Side-chain replacements in a nanobody against an esterase/lipase family protein

The target was an esterase/lipase family protein from Heyndrickxia ginsengihumi.

Target sequence, possibly a single domain: MFLEEGVTIKVILIHGFNKTSKDMWTLENNLKQFGYECFSPDFELTYKEIEHSTAVLEEILEEMDTFHLKTDEKVHLIGHSTGGLVIRKLIANSKYVHKIGRLF

Starting nanobody binder, numbered sequentially along the chain: QVQLQESGGGLVQAGGSLRLSCAASGSFDGFIVNDWDRQAPGKQRELVATIFRRGRTFYADSVKGRFTISRDNAKNTVYLQMNSLKPEDTAVYYCNALVIFPDGMIAVYWGQGTQVTVSS

Co-folded model of the target and the binder:
């Protein structure tokens, strides 16, 4: 465990095209056992455009920044396959980039 | 637990209008995303319209200029105003919502659908 007591690292898991949050379960379970707080939204990438999924992720970050993150706390993003494209699109244009910690 | 209930579907002649409603009940902190999707027989479900918490909207190209999504936060209700309806708009229309709870949990809920039938 690389966390200080009382600090829980938050991670959003972004699945790929033609997949769901279920495809992230093994990684999510492993991260949770190391004390991470994980969120695995379903992005419906099969029939929704990457721009839509990027906007959804931005709205999640807005909510977390306003109500769920402490000052200077960051959230980490892990994308699988097309989920990585969502992350790259977000980083290119979002004003919430400063709240993003690590990318995987 | 959140439940979504669609209403306002029915039979209408081409060129007509319908207003769909999607009312949410239950306890949650708020909507992050509200979508209207549709599925015609034998076709893949497709996105029709989205409204985000901050008011940004998306529309499918096939409905731009004819459909308008809106939300009444006091009633936890999302609307789809459908104007200039065409036979190809015939489908079951579903609402869904990405919601957040006070503990930070995020979940998606779906309504059961409402049939819209546009006759020529």
């Amino acid at each position: 465990m690389f966390l200080e007591e009382g600090v829980t690292i938050k991670v959003i898991l972004i699945h790929g095209f033609n997949k769901t949050s279920k495809d992230m379960w093994t990684l999510e379970n492993n991260l949770k056992q190391f004390g991470y707080e994980c969120f695995s939204p379903d992005f419906e990438l099969t029939y929704k455009e990457i721009e839509h999924s990027t906007a959804v992720l931005e709205e999640i970050l807005e909510e977390m920044d306003t109500f769920h993150l402490k000052t200077d706390e960051k959230v980490h993003l892990i994308g699988h396959s097309t989920g990585g494209l969502v992350i790259r699109k977000l980083i290119a244009n979002s004003k919430y980039v400063h709240k993003i910690g690590r990318l995987f | 637990q959140v439940q979504l209930q669609e209403s306002g579907g029915g039979l209408v002649q081409a060129g007509g209008s319908l207003r769909l409603s999607c009312a949410a009940s239950g306890s949650f902190d708020g909507f992050i995303v509200n979508d209207w999707d549709r599925q015609a027989p034998g076709k893949q479900r497709e996105l029709v319209a989205t409204i985000f918490r901050r008011g940004r909207t998306f529309y499918a190209d096939s409905v731009k200029g004819r459909f308008t999504i809106s939300r009444d936060n006091a009633k936890n209700t999302v609307y789809l105003q459908m104007n200039s309806l065409k036979p190809e708009d015939t489908a079951v229309y579903y609402c869904n919502a990405l919601v957040i709870f006070p503990d930070g949990m995020i979940a998606v809920y779906w309504g059961q659908g409402t049939q819209v039938t546009v006759s020529s």

All structures and binding outcomes came from scored predictions of the complex, not from measurements.

Round 1 made the binder replacements G30->H in CDR1, F58->M in CDR2 and I106->M in CDR3. The result was superior to the start by the score and became the current lead. M106 kept the contact with target I60 and also reached F39 and P41, a hydrophobic patch plausibly suited to its longer, flexible side chain. M58 retained target H52 but lost A55, and H30 had no steady partner. Binder D37 gained a salt bridge to target K48, and a like-charge approach between binder D29 and target E63 disappeared. No single replacement could be credited.

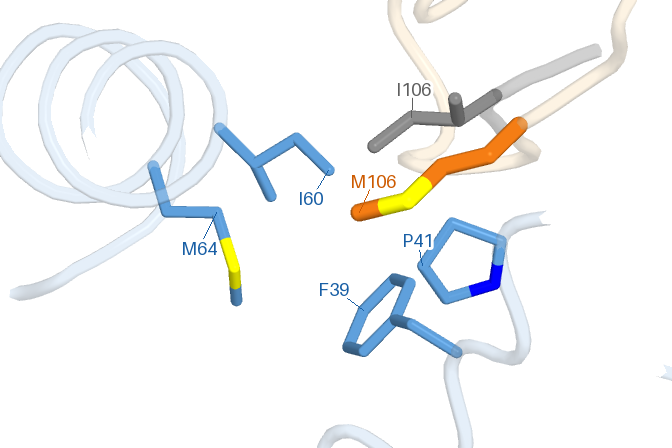
I106->M beside target F39, P41, I60 and M64, with the old side chain gray, the new one orange and target residues blue. Each close-up shows one of several predicted models, with close polar atoms joined by dashes; the text follows the consensus of the predictions, so the two can differ.

Round 2 tried D103->N and G104->P in CDR3, which scored about level with the current lead and were not kept. Proline rested against target F39 and H68, which glycine had only grazed, while N103 lost the aspartate's faint contact with target E37 and H68. The added packing brought no net benefit.

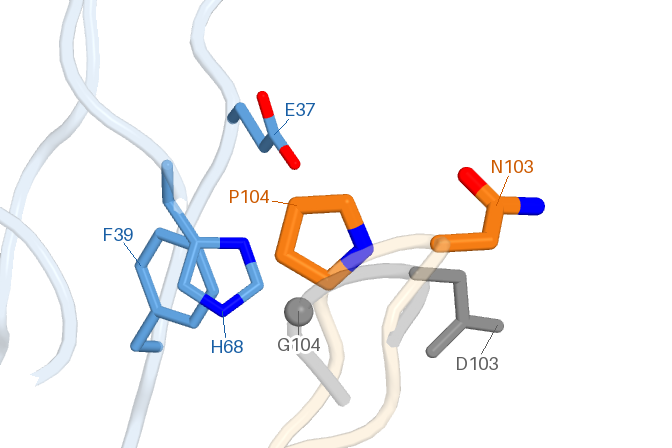
G104->P and D103->N near target E37, F39 and H68.

Round 3 paired T50->L in CDR2 with N96->D in CDR3. By the score the pair was inferior, and it was dropped. Leucine lacked the hydroxyl through which T50 had hydrogen-bonded to target H52, and binder D35 lost its bond to that histidine too. N96 had lightly touched target K48, whereas D96 sat near the negative charge of target E44. Repulsion, the disturbance around the histidine, or both may have been responsible.

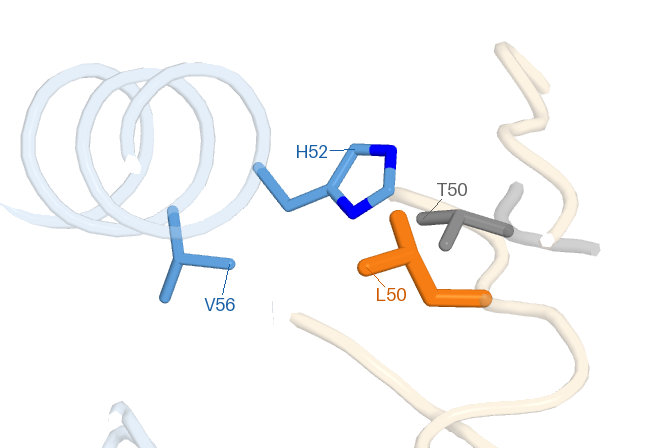
T50->L with target H52 and V56.

In round 4, the CDR2 replacements T50->K and R54->H proved far inferior by the score and were discarded. The binder could not be placed reliably, so no new contacts could be read. In the current lead, R54 formed salt bridges with target E59 and E62, which a shorter, mostly neutral histidine would struggle to maintain. A long, charged lysine may also have fitted poorly where T50 met target H52.

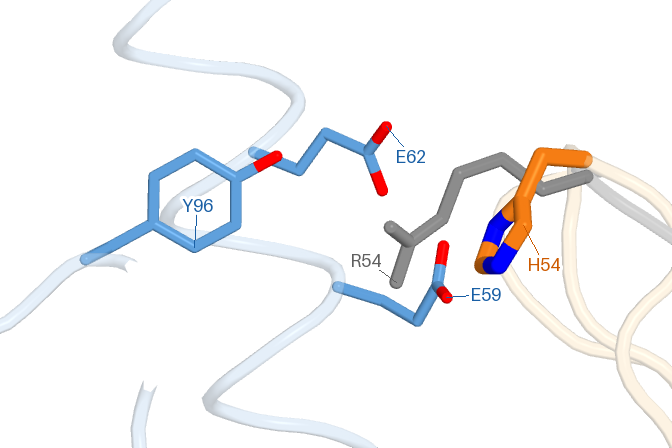
R54->H with target E59, E62 and Y96.

Round 5 tested I32->L alone in CDR1. The score was essentially unchanged, and the current lead stood. Isoleucine had lain against target E59 and E63, while leucine touched only the latter. Binder H30 gained a hydrogen bond to target E63, but CDR3 lost some packing against target P41 and I60, so the changes may have cancelled.

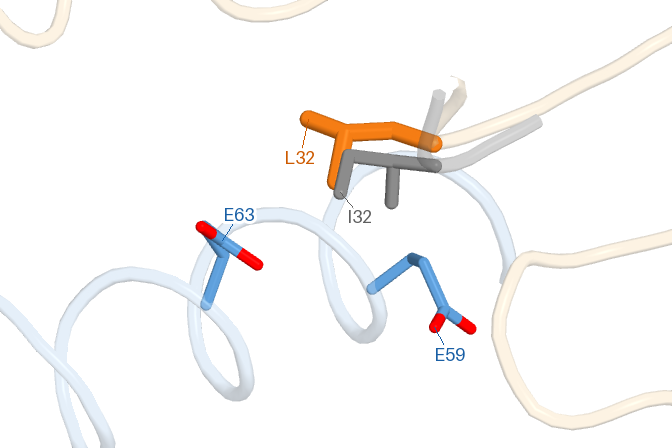
I32->L beside target E59 and E63.

Round 6 introduced A107->P in CDR3, which was superior by the score and was carried forward. Alanine had made no lasting contact, and proline only brushed target D42. However, the backbone of neighboring binder V108 gained a hydrogen bond to that aspartate, and binder H30 gained one to target E63. Because proline restricts backbone rotation, it probably helped by holding the loop in a suitable shape.

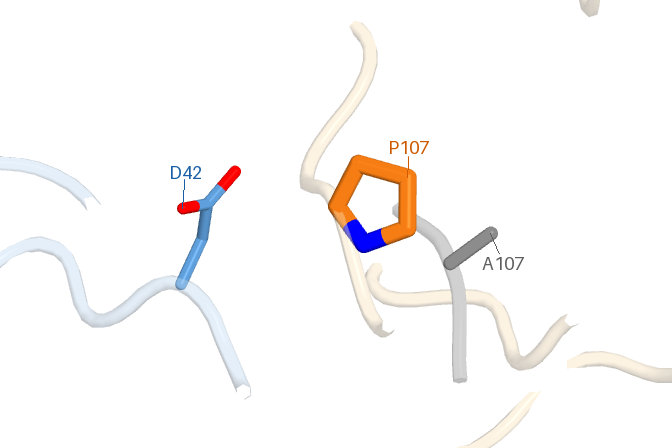
A107->P next to target D42.

Round 7 combined I32->V with the reversion M106->I. The score marked this design as inferior, and it was set aside. M106 had covered target F39, P41 and I60 and shared a backbone hydrogen bond with target D42, but isoleucine kept only the P41 contact. At binder position 32, packing shifted from target E63 to E59. The loss around methionine seemed the likelier cause, although it was not isolated.

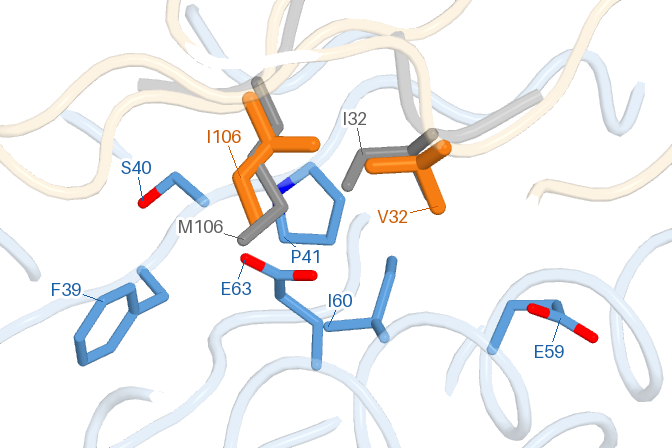
M106->I and I32->V among target F39, S40, P41, E59, I60 and E63.

Round 8 brought F52->L and R53->S in CDR2 together with G104->F. They roughly tied with the current lead, which stayed. F52 had spanned target A55, V56 and E59, whereas leucine reached only E59. S53 traded arginine's salt bridge to target E63 for hydrogen bonds to E59. F104 lay against target E37, F39 and H68 in place of glycine's backbone bond to target S40. Gains and losses may have offset each other.

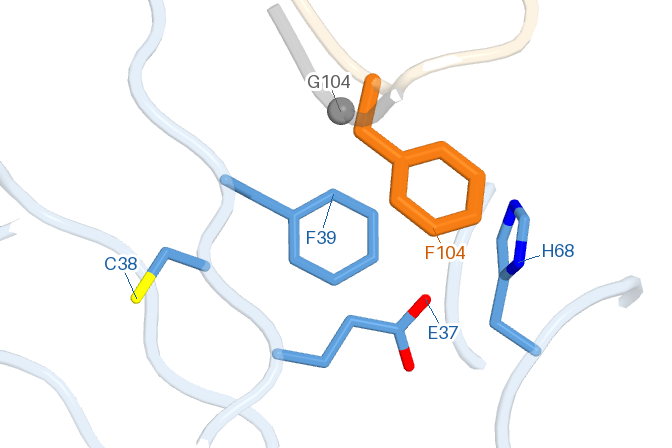
G104->F with target E37, C38, F39 and H68.

Round 9 joined T50->L to L98->V in CDR3, giving a design that was inferior by the score and was not retained. L50 again lacked the hydrogen bond to target H52. The shorter V98 no longer reached target I60, and binder V33 lost its contact with target V56. Thinner hydrophobic packing on the target helix was a plausible explanation, though either replacement could have contributed.

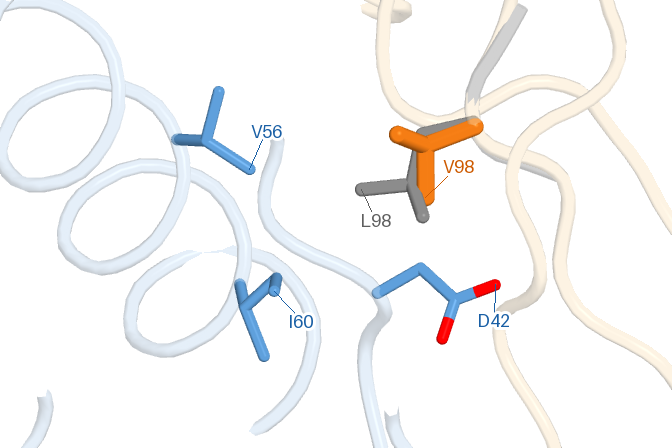
L98->V near target D42, V56 and I60.

Round 10 made I32->L again, with M105->A in CDR3. Superior by the score, this design became the current lead. The contacts did not explain why: binder residue 32 leaned on target E63 before and after, and neither side chain at binder position 105 had a steady partner. The level result in round 5 hinted at a role for M105->A, but that test had used an earlier lead.

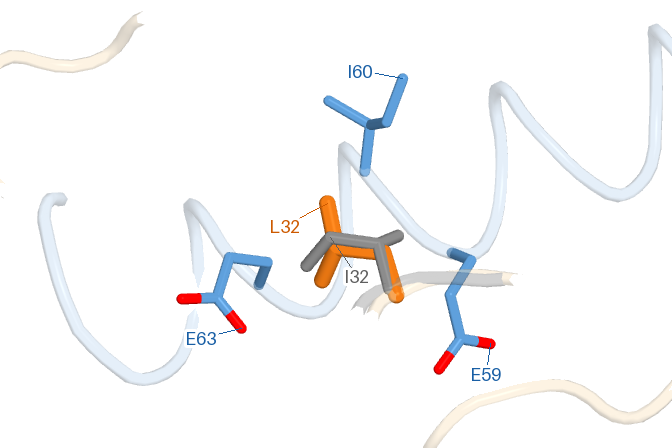
I32->L with target E59, I60 and E63.

In round 11, R53->S and R56->E in CDR2 came out superior by the score, and both were kept. In the preceding lead, R53 had held target E59 only through a backbone hydrogen bond. Serine preserved this and added a bond from its hydroxyl. R56 had merely skimmed target A55 and E58, and E56 had no stable contact. Binder T50 lost its hydrogen bond to target H52. Apparently neither arginine was needed, even beside an acidic helix, though their separate effects remained unknown.

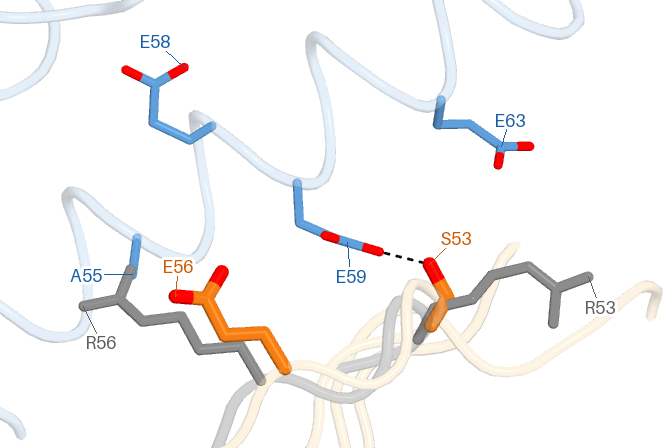
R53->S and R56->E alongside target A55, E58, E59 and E63.

Round 12 tried V33->T in CDR1 with the reversion P107->A. The outcome was far inferior by the score, so the current lead was unchanged. T33 still touched target V56 but brought a polar hydroxyl to a hydrophobic contact, and A107 lost proline's light touch on target D42. Binder R54 lost its salt bridge and backbone bond to target E59, and binder N96 its hydrogen bond to target K48. Round 6 suggested that removing proline accounted for part of the decline.

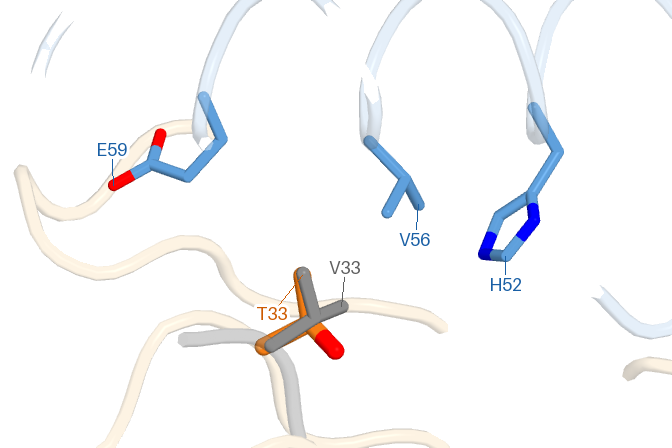
V33->T beside target H52, V56 and E59.

Round 13 made D35->Y in CDR1 and L98->D, which the score rated far inferior. Neither was kept, and the prediction gave no dependable bound arrangement. D35 had formed a salt bridge with target K48 and a hydrogen bond with H52, while L98 had rested on target I60. Either a bulky, uncharged ring at the polar site or a carboxylate at the hydrophobic one could have disrupted the interface.

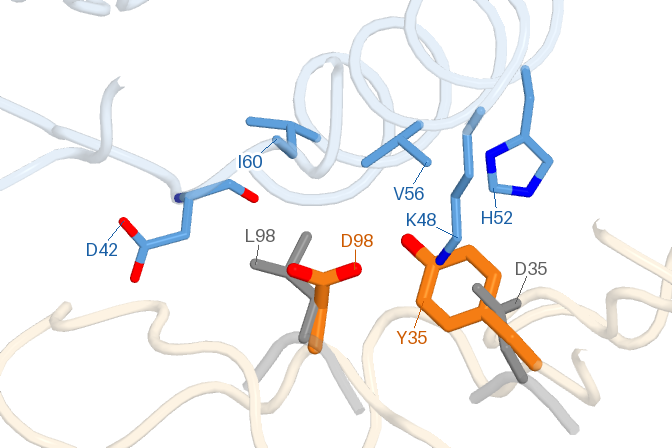
D35->Y and L98->D with target D42, K48, H52, V56 and I60.

The single CDR1 replacement of round 14, H30->T, was inferior by the score and was dropped. Histidine had hydrogen-bonded to target E63, which threonine scarcely reached. Threonine can also donate a hydrogen bond, so its shorter reach was the probable limitation.

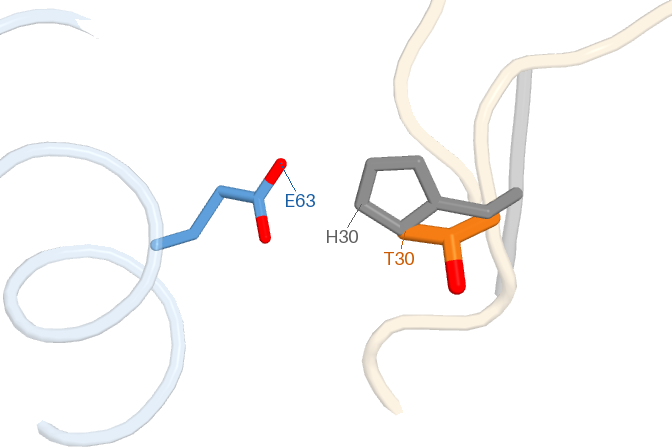
H30->T near target E63.

Round 15 tested G104->L on its own. It scored as inferior to the current lead and was not adopted. Leucine settled against target F39 and H68, but glycine's backbone hydrogen bond to target S40 was lost. Proline and phenylalanine had touched the same residues in mixed rounds without a net gain. Packing here seemed to offer little, and for leucine it apparently failed to repay the lost bond.

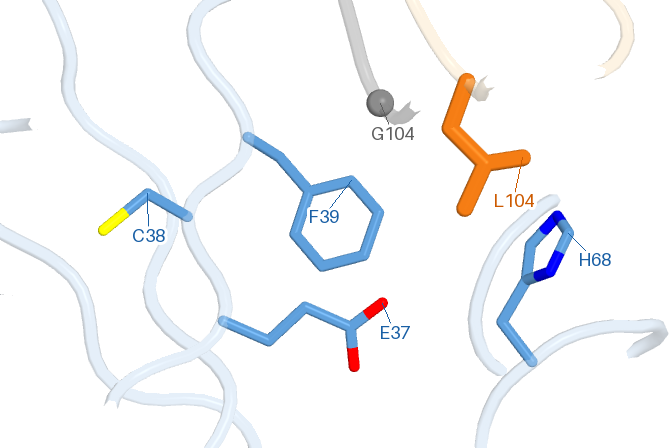
G104->L with target E37, C38, F39 and H68.

Round 16 combined L32->S, F52->L and G104->D. By the score this was far inferior, and the current lead remained. S32 exchanged packing on target E63 for a hydrogen bond, and L52 again gave up target A55 and V56. D104 hardly met target F39 and lacked the backbone bond to S40, while binder V108 lost its backbone bond to target D42. Simultaneous losses on the helix and along the strand may explain the size of the drop.

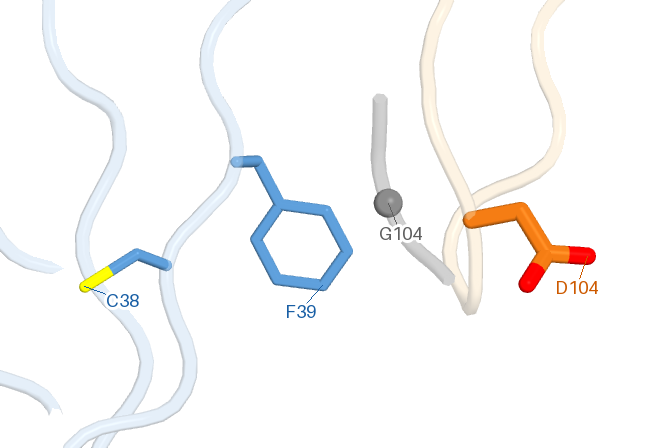
G104->D beside target C38 and F39.

Round 17 placed I100->V, A105->S and V108->T in CDR3. The design was far inferior by the score and was not kept. T108 added a hydrogen bond to the backbone of target D42, but V100 nearly lost isoleucine's contact with target E63, and S105 lost alanine's slight contact with target S40. Binder G104 no longer bonded to target S40, and binder M106 came away from target F39. The loop had probably shifted, though no one replacement could be blamed.

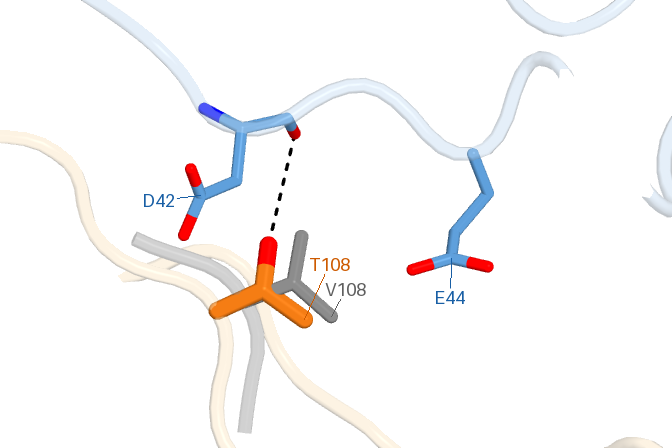
V108->T with target D42 and E44.

The best design overall was the lead from round 11, which was far superior to the start by the score and had a confidently predicted interface. It carried G30->H, I32->L, R53->S, R56->E, F58->M, M105->A, I106->M and A107->P.

Final sequence: QVQLQESGGGLVQAGGSLRLSCAASGSFDHFLVNDWDRQAPGKQRELVATIFSRGETMYADSVKGRFTISRDNAKNTVYLQMNSLKPEDTAVYYCNALVIFPDGAMPVYWGQGTQVTVSS

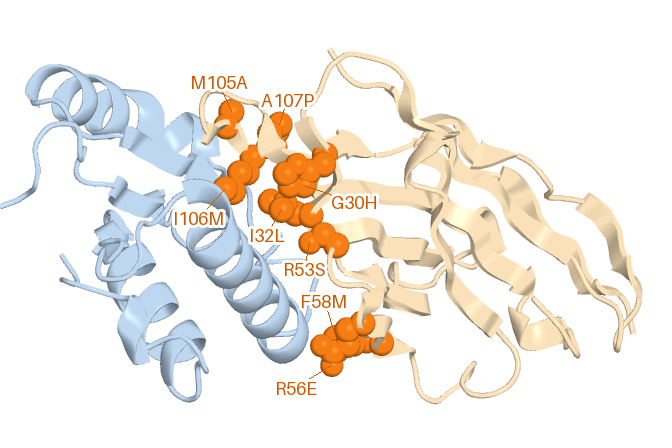
The whole final complex, with the target pale blue, the binder pale orange and side chains that differ from the start as orange spheres.

Taken together, the predictions favored a binder whose CDR3 backbone paired with the target's strand and adjoining loop at S40 and D42, through binder positions 104, 106 and 108. That arrangement went with glycine at 104, proline at 107 and a long, flexible hydrophobic side chain at 106 covering target F39, P41 and I60.

Along the target helix, they favored hydrophobic binder residues V33, F52 and L98 against target A55, V56 and I60, with binder L32 and I100 resting on target E63. The helix's glutamates suited donors of the appropriate reach: binder H30 for target E63, S53 for E59, and the positively charged R54 for E59 and E62. Target K48 was met by acidic binder D35 and D37 and neutral N96. Many of these preferences rested on modelled contacts or combined replacements, and only H30, G104 and P107 were supported by single changes.

The predictions disfavored designs that shortened the hydrophobic side chains at binder positions 98 or 100, put polarity at 33 or charge at 98, or brought another acid near target E44. The same held for designs with leucine or lysine at binder position 50 or tyrosine at 35, although all of these came with other replacements. Extra side-chain contacts brought no gain in predicted binding when the backbone pairing of CDR3 was lost along the way.